Interviewer: The target is a MarR family transcriptional regulator from Actinomycetes: MSAQPESPQDSTTTRLYLALGRLNRALRRDAKDATIGHGGLSALATLIEQGPQRAGTLAETEGITAPAMTRIVNSLVELGYVERTPDPADGRAQLVAPTTSGTALVLDKRAVRLRALQERLDRLSEDERAAVTTALAALENLTSEMS

The starting nanobody is: QVQLQESGGGLVMTGGSLRLSCAVSGRTVSTFNMAWFRQAPGKEREFVSGMNGNNGYTYSADSVKDRFTISRDKTKNTVYLQMNSLKPEDTAVYYCAAGDKSLGWLIVLLGLAAYWGQGTQVTVSS

Co-folded model of the target and the binder:
């Protein structure tokens, strides 16, 4: 091998990937109120955004197995954050739906995370905050084709 | 140009009822996730009630959930907030907010909506 690849730490792609992951992890730590874990919170948020759906459909959306989603749903039901209701289109099937308490939990966790991000932005210099603001349009464009 | 216009505010006695309207122009109301917020003097703006534009699912803050109901009338392109059993604590300016459905419902419920009305005053007297 005549040459080594460039250091991953020098690549814009690598640095962005690592920075986004580290920031997301830091914001979760600052929130401190995670009683149901990331997988449970993600599934609950999906139910709130998309509405009642079968656990199998929810598993596909979350990218996990059906047995794993069943365990998450059972835990959320036990905690009072979701409930099972009959599917109006097929009375033998059941839908998973968020409760009022589940919706309140997700909103509270998102509000705490947003506040934590604001506090971190406030620690930046004026020039650094301006740089983040300038980058927003590009970051948004990165996601528009995948939504 | 999307615009939201609230109406229906006013003075009402404790225990009374009031219905707020939010007329939506520029786009069909069903293309939005909708929410109502309120701001009392000297307090932060707070979430009241919201409706998911895709499935019509609603969520209201615990302080109002048994008394306030959000609804919409697609024919009139209008969103409503029915307020029953009003209390002096409900005194505030009420704002209608809308966000594109593609941005998700939770964003709107958090107060990050793109479109806001001017507000309508509700005053609940003893």
């Amino acid at each position: 091998m005549s040459a080594q690849p460039e250091s991953p730490q020098d690549s814009t792609t690598t640095r962005l990937y690592l920075a986004l992951g580290r920031l997301n992890r830091a914001l979760r730590r600052d929130a401190k109120d995670a009683t149901i874990g990331h997988g449970g919170l993600s599934a609950l948020a999906t139910l709130i955004e998309q509405g009642p759906q079968r656990a199998g459909t929810l598993a596909e959306t979350e990218g996990i197995t059906a047995p794993a989603m069943t365990r998450i749903v059972n835990s959320l039901v036990e905690l009072g954050y979701v409930e099972r209701t009959p599917d109006p289109a097929d009375g033998r099937a059941q839908l998973v739906a968020p409760t009022t308490s589940g919706t309140a939990l997700v909103l509270d966790k998102r509000a705490v995370r947003l506040r934590a991000l604001q506090e971190r932005l406030d620690r930046l210099s004026e020039d650094e905050r301006a740089a983040v603001t300038t980058a927003l349009a590009a970051l948004e464009n990165l996601t528009s084709e995948m939504s | 140009q999307v615009q939201l216009q609230e109406s229906g505010g006013g003075l009402v006695m404790t225990g009374g009822s009031l219905r707020l309207s939010c007329a939506v122009s520029g786009r069909t109301v069903s293309t939005f996730n909708m929410a109502w917020f309120r701001q009392a003097p000297g307090k932060e703006r707070e979430f009241v009630s919201g409706m998911n534009g895709n499935n019509g699912y609603t969520y209201s803050a615990d302080s109002v959930k048994d008394r306030f109901t959000i609804s919409r009338d697609k024919t009139k392109n209008t969103v409503y907030l029915q307020m029953n059993s009003l209390k002096p604590e409900d005194t505030a300016v009420y704002y209608c907010a809308a966000g594109d459905k593609s941005l998700g419902w939770l964003i709107v419920l958090l107060g990050l909506a793109a479109y806001w009305g001017q507000g309508t005053q509700v005053t609940v007297s003893s």

Designer: Every structure and effect here comes from a prediction model, and no binding has been measured.

Interviewer: Numbering each chain sequentially, what does Gly104Leu do in the binder's CDR3?

Designer: Gly104 only grazes the target's Glu49. The edit brings a large predicted loss, so the starting design stays as the template. The mutant has no reliable placement on the target; perhaps the loop needs glycine's small size or flexibility.

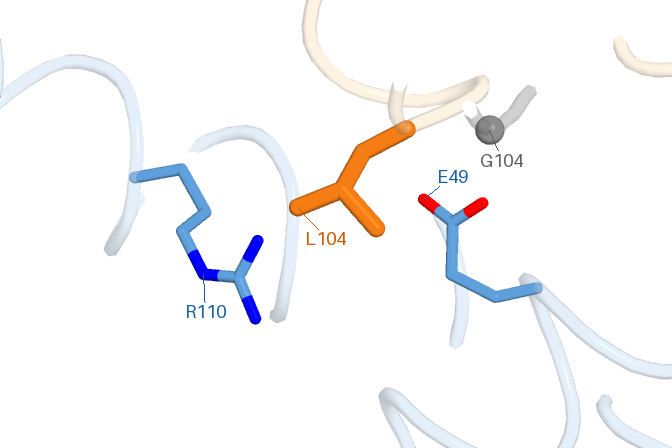
Gly104Leu near the target's Glu49 and Arg110, with the old side chain gray, the new one orange and target residues blue. Here and below, any dashes link polar atoms that lie close in one sampled model; the description keeps to bonds found in a majority of the models.

Interviewer: And Leu110Ile, in the same loop?

Designer: Leu110 rests against the target's Leu107, Arg110 and Ala111. This mutant ranks lower and is dropped. Isoleucine keeps only Arg110, although the binder's Leu112 picks up target Leu114. Branching closer to the backbone probably suits this helical surface less well.

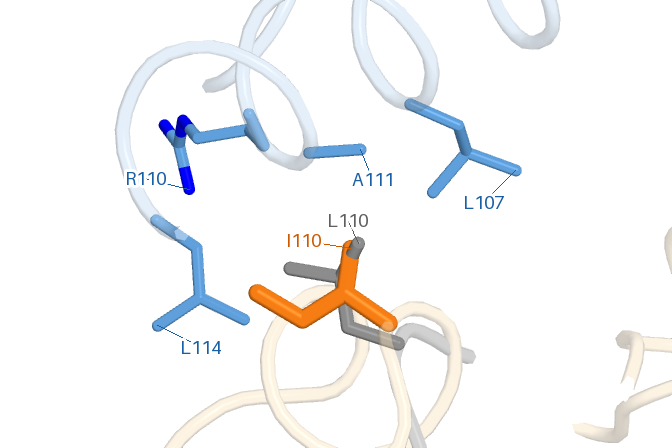
Leu110Ile with the target's Leu107, Arg110, Ala111 and Leu114.

Interviewer: What about Trp105Tyr?

Designer: Trp105, also in CDR3, lies against target Ile48 and makes a backbone hydrogen bond to Glu49. The edit is expected to help, and this mutant becomes the template. Tyrosine keeps both interactions, while binder Asn52 gains a hydrogen bond to the Ile48 backbone and binder Leu112 meets target Leu114. The smaller ring may let the loops settle closer.

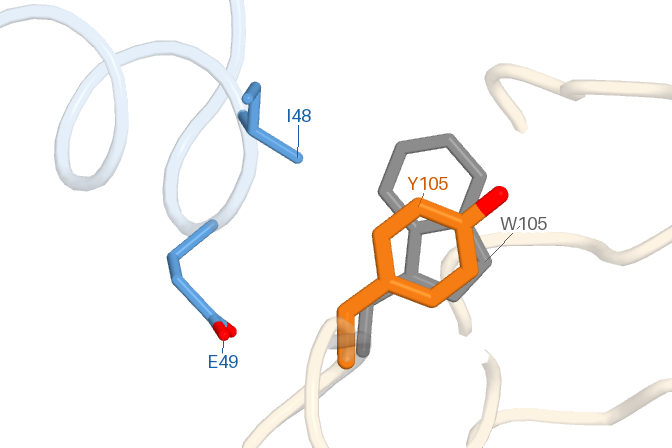
Trp105Tyr beside the target's Ile48 and Glu49.

Interviewer: How do Phe32Tyr, Asn55Thr and Leu103Arg fare together?

Designer: Phe32 in CDR1 and Leu103 in CDR3 have no lasting hold on the target, and Asn55 in CDR2 brushes its Gln50 and Gly51. The mutant scores above the template and replaces it. The new residues touch nothing new, and binder Leu112 loses target Leu114, so contacts don't explain the gain. No single edit can take the credit.

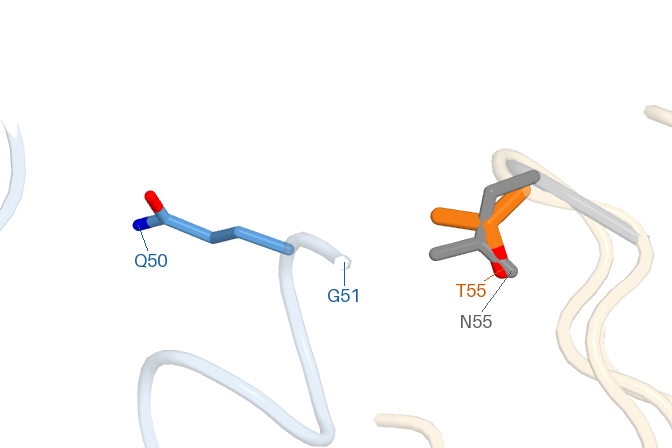
Asn55Thr near the target's Gln50 and Gly51.

Interviewer: What happens with Ser102Asn?

Designer: Ser102 is a CDR3 residue without a stable target contact. The ranking is about level, so serine stays. Asparagine finds no partner either, which may be why the swap matters little.

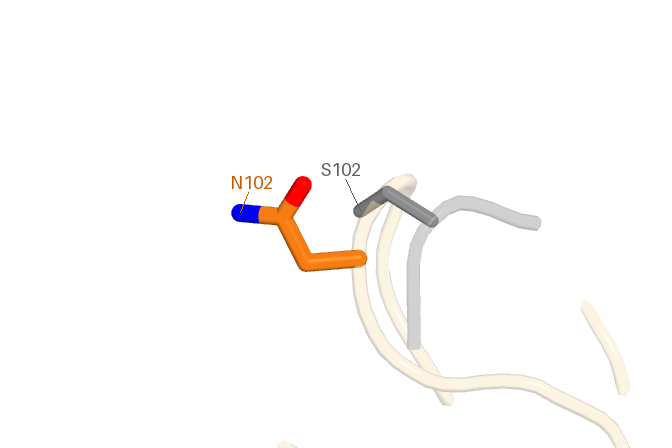
Ser102Asn, with no target residue close enough to draw.

Interviewer: And Tyr59Lys, in CDR2?

Designer: Tyr59 lies across the target's Thr100, Thr103, Ala104 and Leu107. Lysine is expected to hurt badly, and the template is unchanged. No dependable binding position emerges. A flexible, charged chain is probably a poor substitute for a broad ring on this uncharged patch.

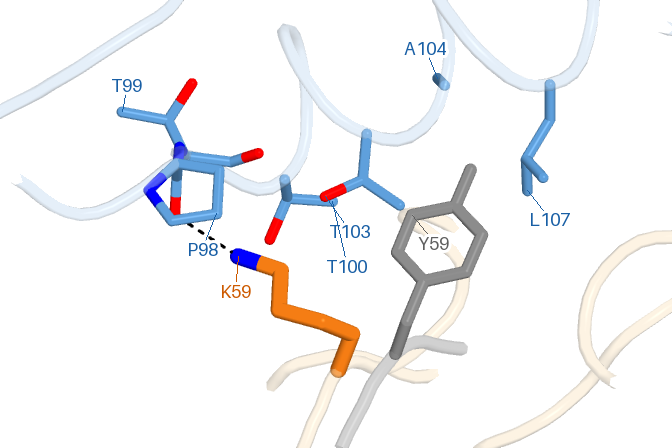
Tyr59Lys with target residues including Thr100, Thr103, Ala104 and Leu107.

Interviewer: What if Tyr32Phe restores the original CDR1 residue?

Designer: Tyr32 makes no regular contact with the target. The mutant scores about the same, and the template keeps tyrosine. Phenylalanine also stays clear, suggesting that the earlier gain doesn't depend on this hydroxyl.

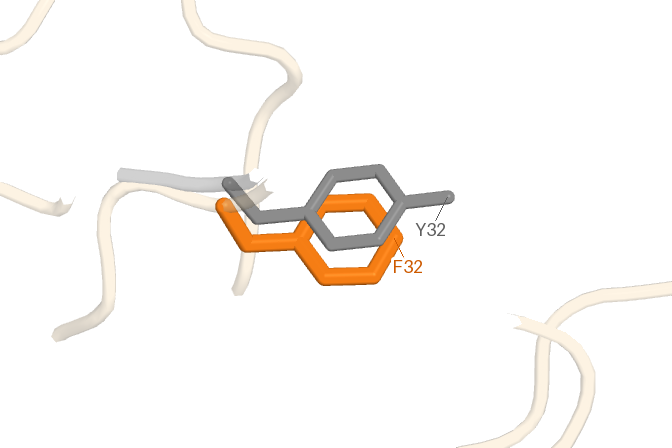
Tyr32Phe, with no target residue near enough to show.

Interviewer: What does Leu106Phe do in CDR3?

Designer: Leu106 nestles among the target's Ala45, Ile48, Glu49, Val106 and Leu107, with a backbone hydrogen bond to Glu49. The edit is a predicted loss and isn't kept. Phenylalanine retains those neighbours and reaches target Arg110, but the hydrogen bond disappears, and binder Tyr57 moves from target Pro52 to Pro98. The bulkier ring seems to push the binder out of position.

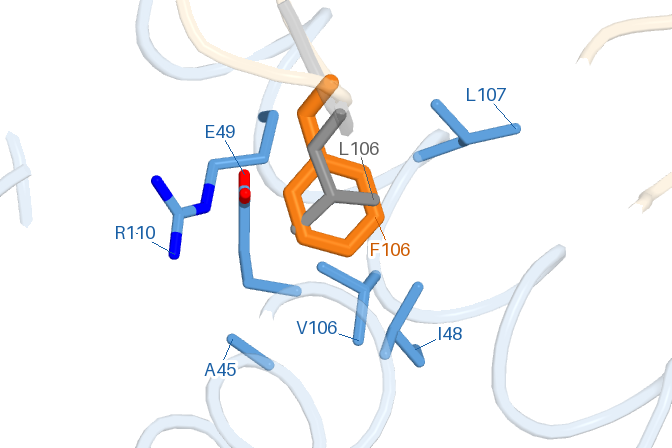
Leu106Phe among the target's Ala45, Ile48, Glu49, Val106, Leu107 and Arg110.

Interviewer: And next door, Ile107Asp?

Designer: The binder's Ile107 has no consistent target partner. This mutant ranks higher and becomes the template. Aspartate lightly touches target Glu49 and Arg110, binder Leu106 now reaches Arg110, and binder Leu112 regains target Leu114. A negative charge may suit the nearby arginine, although no salt bridge appears.

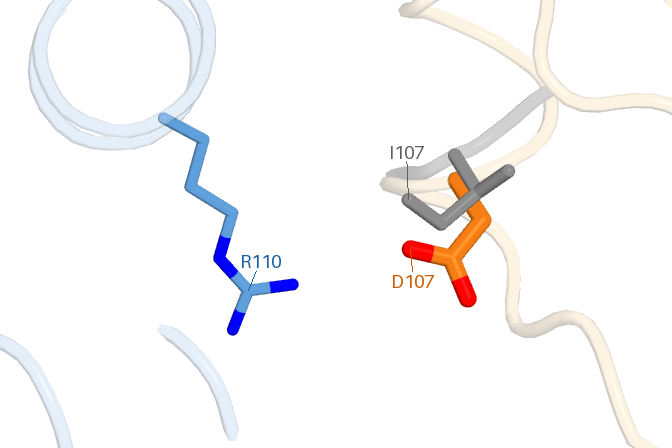
Ile107Asp beside the target's Arg110.

Interviewer: How does Tyr59Glu compare?

Designer: The template's ring still covers target Thr100, Thr103, Ala104 and Leu107. Glutamate scores below it, so tyrosine stays. The new side chain touches and hydrogen-bonds to Thr103 but loses the rest of the patch. As with lysine, the missing ring is the likely problem.

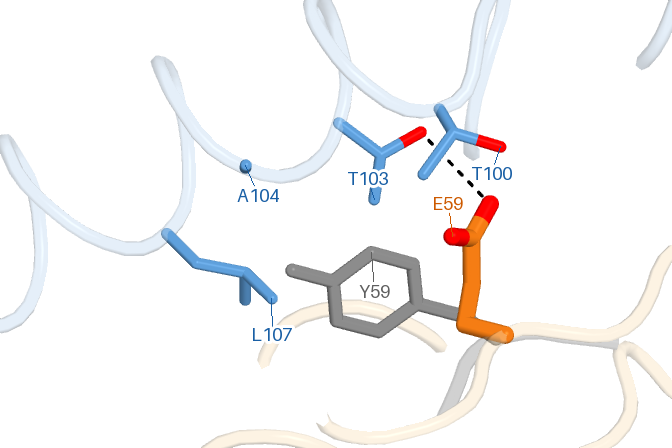
Tyr59Glu with the target's Thr100, Thr103, Ala104 and Leu107.

Interviewer: What about Gly104Tyr, Asp107Gly and Leu109Tyr together in CDR3?

Designer: Gly104 skims target Glu49, Asp107 skims Glu49 and Arg110, and Leu109 leans on target Leu107. The mutant ranks far lower and is set aside. Its position on the target is uncertain. Crowding at binder position 104 would fit the Gly104Leu result, but any of these edits could contribute.

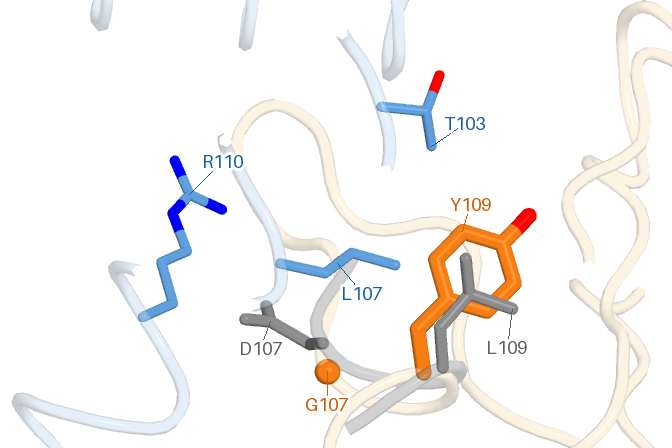
Leu109Tyr and Asp107Gly with the target's Thr103, Leu107 and Arg110.

Interviewer: And removing a hydroxyl, with Tyr105Phe?

Designer: Tyr105 sits against target Ile48, its backbone bonded to Glu49. The prediction is essentially unchanged, and tyrosine remains. Phenylalanine preserves both interactions, while binder Tyr57 trades target Pro52 for a hydrogen bond to Thr103. The ring appears to matter more than its hydroxyl.

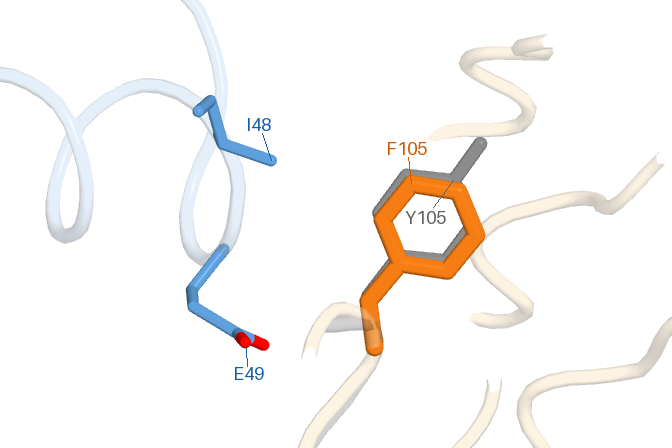
Tyr105Phe beside the target's Ile48 and Glu49.

Interviewer: Suppose Tyr105Phe comes with Thr55Ser and Leu110Phe?

Designer: Tyr105 has those same partners, Thr55 brushes target Gln50 and Gly51, and Leu110 meets target Leu107, Arg110 and Ala111. The combination is expected to hurt, so the template stands. Ser55 grazes only Gly51, and Phe110 exchanges target Leu107 for Leu114, which binder Leu112 loses. Binder Tyr57 shifts again, and Asp107 forms a salt bridge with target Arg110. Since Tyr105Phe alone is neutral, I suspect the bulk of Phe110, but its effect can't be separated from that of Ser55.

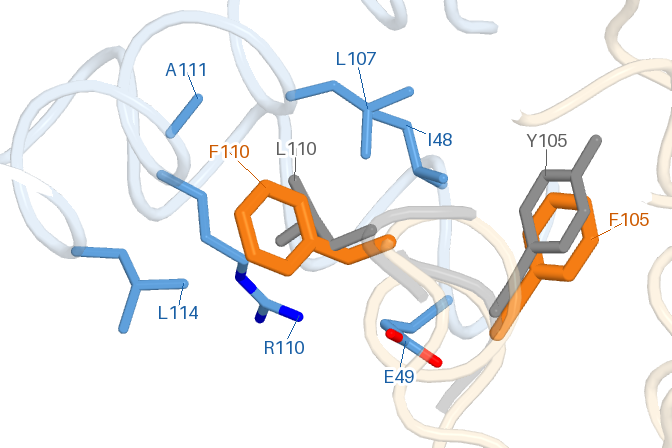
Leu110Phe and Tyr105Phe with the target's Ile48, Glu49, Leu107, Arg110, Ala111 and Leu114.

Interviewer: What does Lys101Arg do?

Designer: Lys101, in CDR3, doesn't steadily engage the target. There is no clear predicted change, and lysine is retained. Arginine keeps the charge and likewise finds no partner, which probably explains the tie.

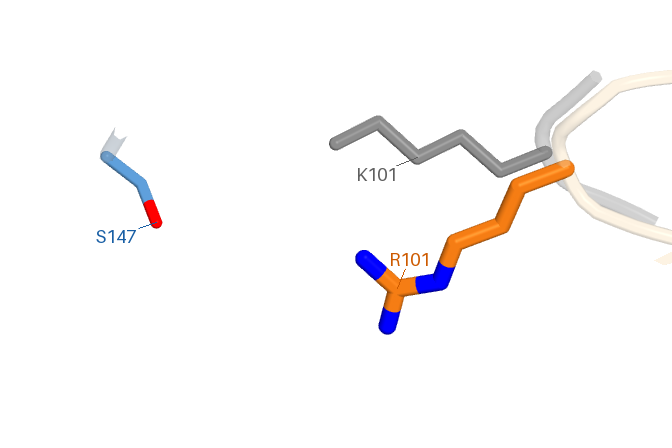
Lys101Arg with the target's Ser147.

Interviewer: And Lys101Pro with Leu106Ala and Asp107Phe?

Designer: Lys101 has no firm contact, Asp107 grazes target Glu49 and Arg110, and Leu106 fills the hollow between the target's helices. This mutant scores far below the template and is discarded. Ala106 keeps the backbone bond to Glu49 but otherwise touches only Arg110, and neither Pro101 nor Phe107 holds the target. Binder Asn52 loses its bond to target Ile48, and binder Leu110 loses target Arg110 and Ala111. Emptying the hollow is a plausible cause, though the other edits may share the blame.

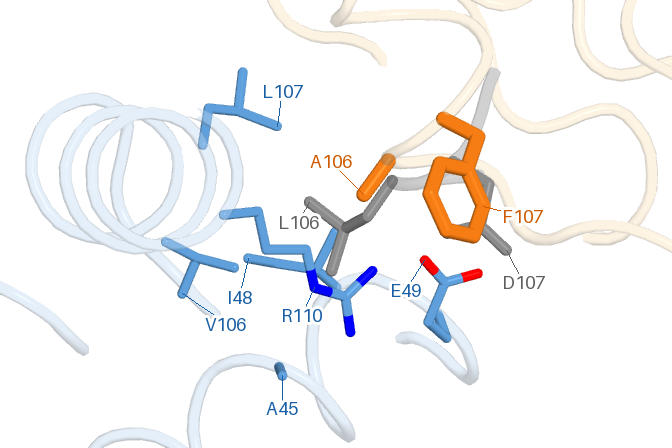
Leu106Ala and Asp107Phe with the target's Ala45, Ile48, Glu49, Val106, Leu107 and Arg110.

Interviewer: Which design comes out best overall?

Designer: The template carrying Phe32Tyr, Asn55Thr, Leu103Arg, Trp105Tyr and Ile107Asp. It ranks far above the start, with a confidently predicted interface.

Its sequence is: QVQLQESGGGLVMTGGSLRLSCAVSGRTVSTYNMAWFRQAPGKEREFVSGMNGNTGYTYSADSVKDRFTISRDKTKNTVYLQMNSLKPEDTAVYYCAAGDKSRGYLDVLLGLAAYWGQGTQVTVSS

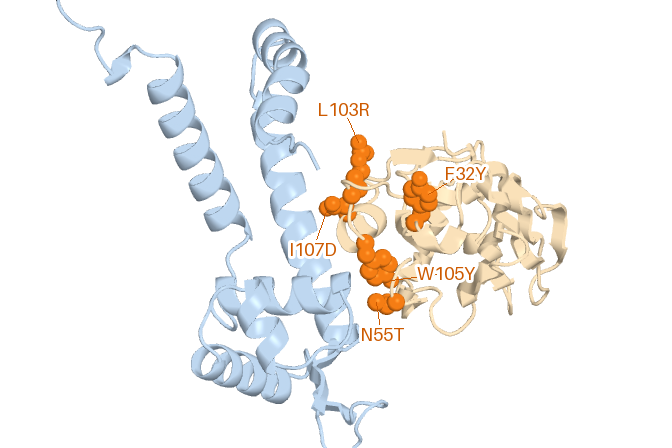
The whole final complex, with the target pale blue, the binder pale orange and side chains that differ from the start as orange spheres.

Interviewer: So what does this target want from a binder?

Designer: The predictions favor close nonpolar contact with its helices, especially around target Ile48 and Leu107. Binder Leu106 fills the central hollow, with Leu109, Leu110 and Leu112 along the neighbouring helix, and Tyr59 covers the patch from target Thr100 to Leu107. Hydrogen bonds from binder Asn52 and the backbone at 105 and 106 secure the target's Ile48 and Glu49 region.

In the binder, they favor tyrosine or phenylalanine over tryptophan at 105, aspartate over isoleucine at 107, and glycine at 104. Conservative swaps at 32, 101 and 102 make little difference. The changes to avoid are bulk at 104, a charged residue at 59, and resizing or reshaping the leucines at 106 and 110, even when a new contact comes with the change.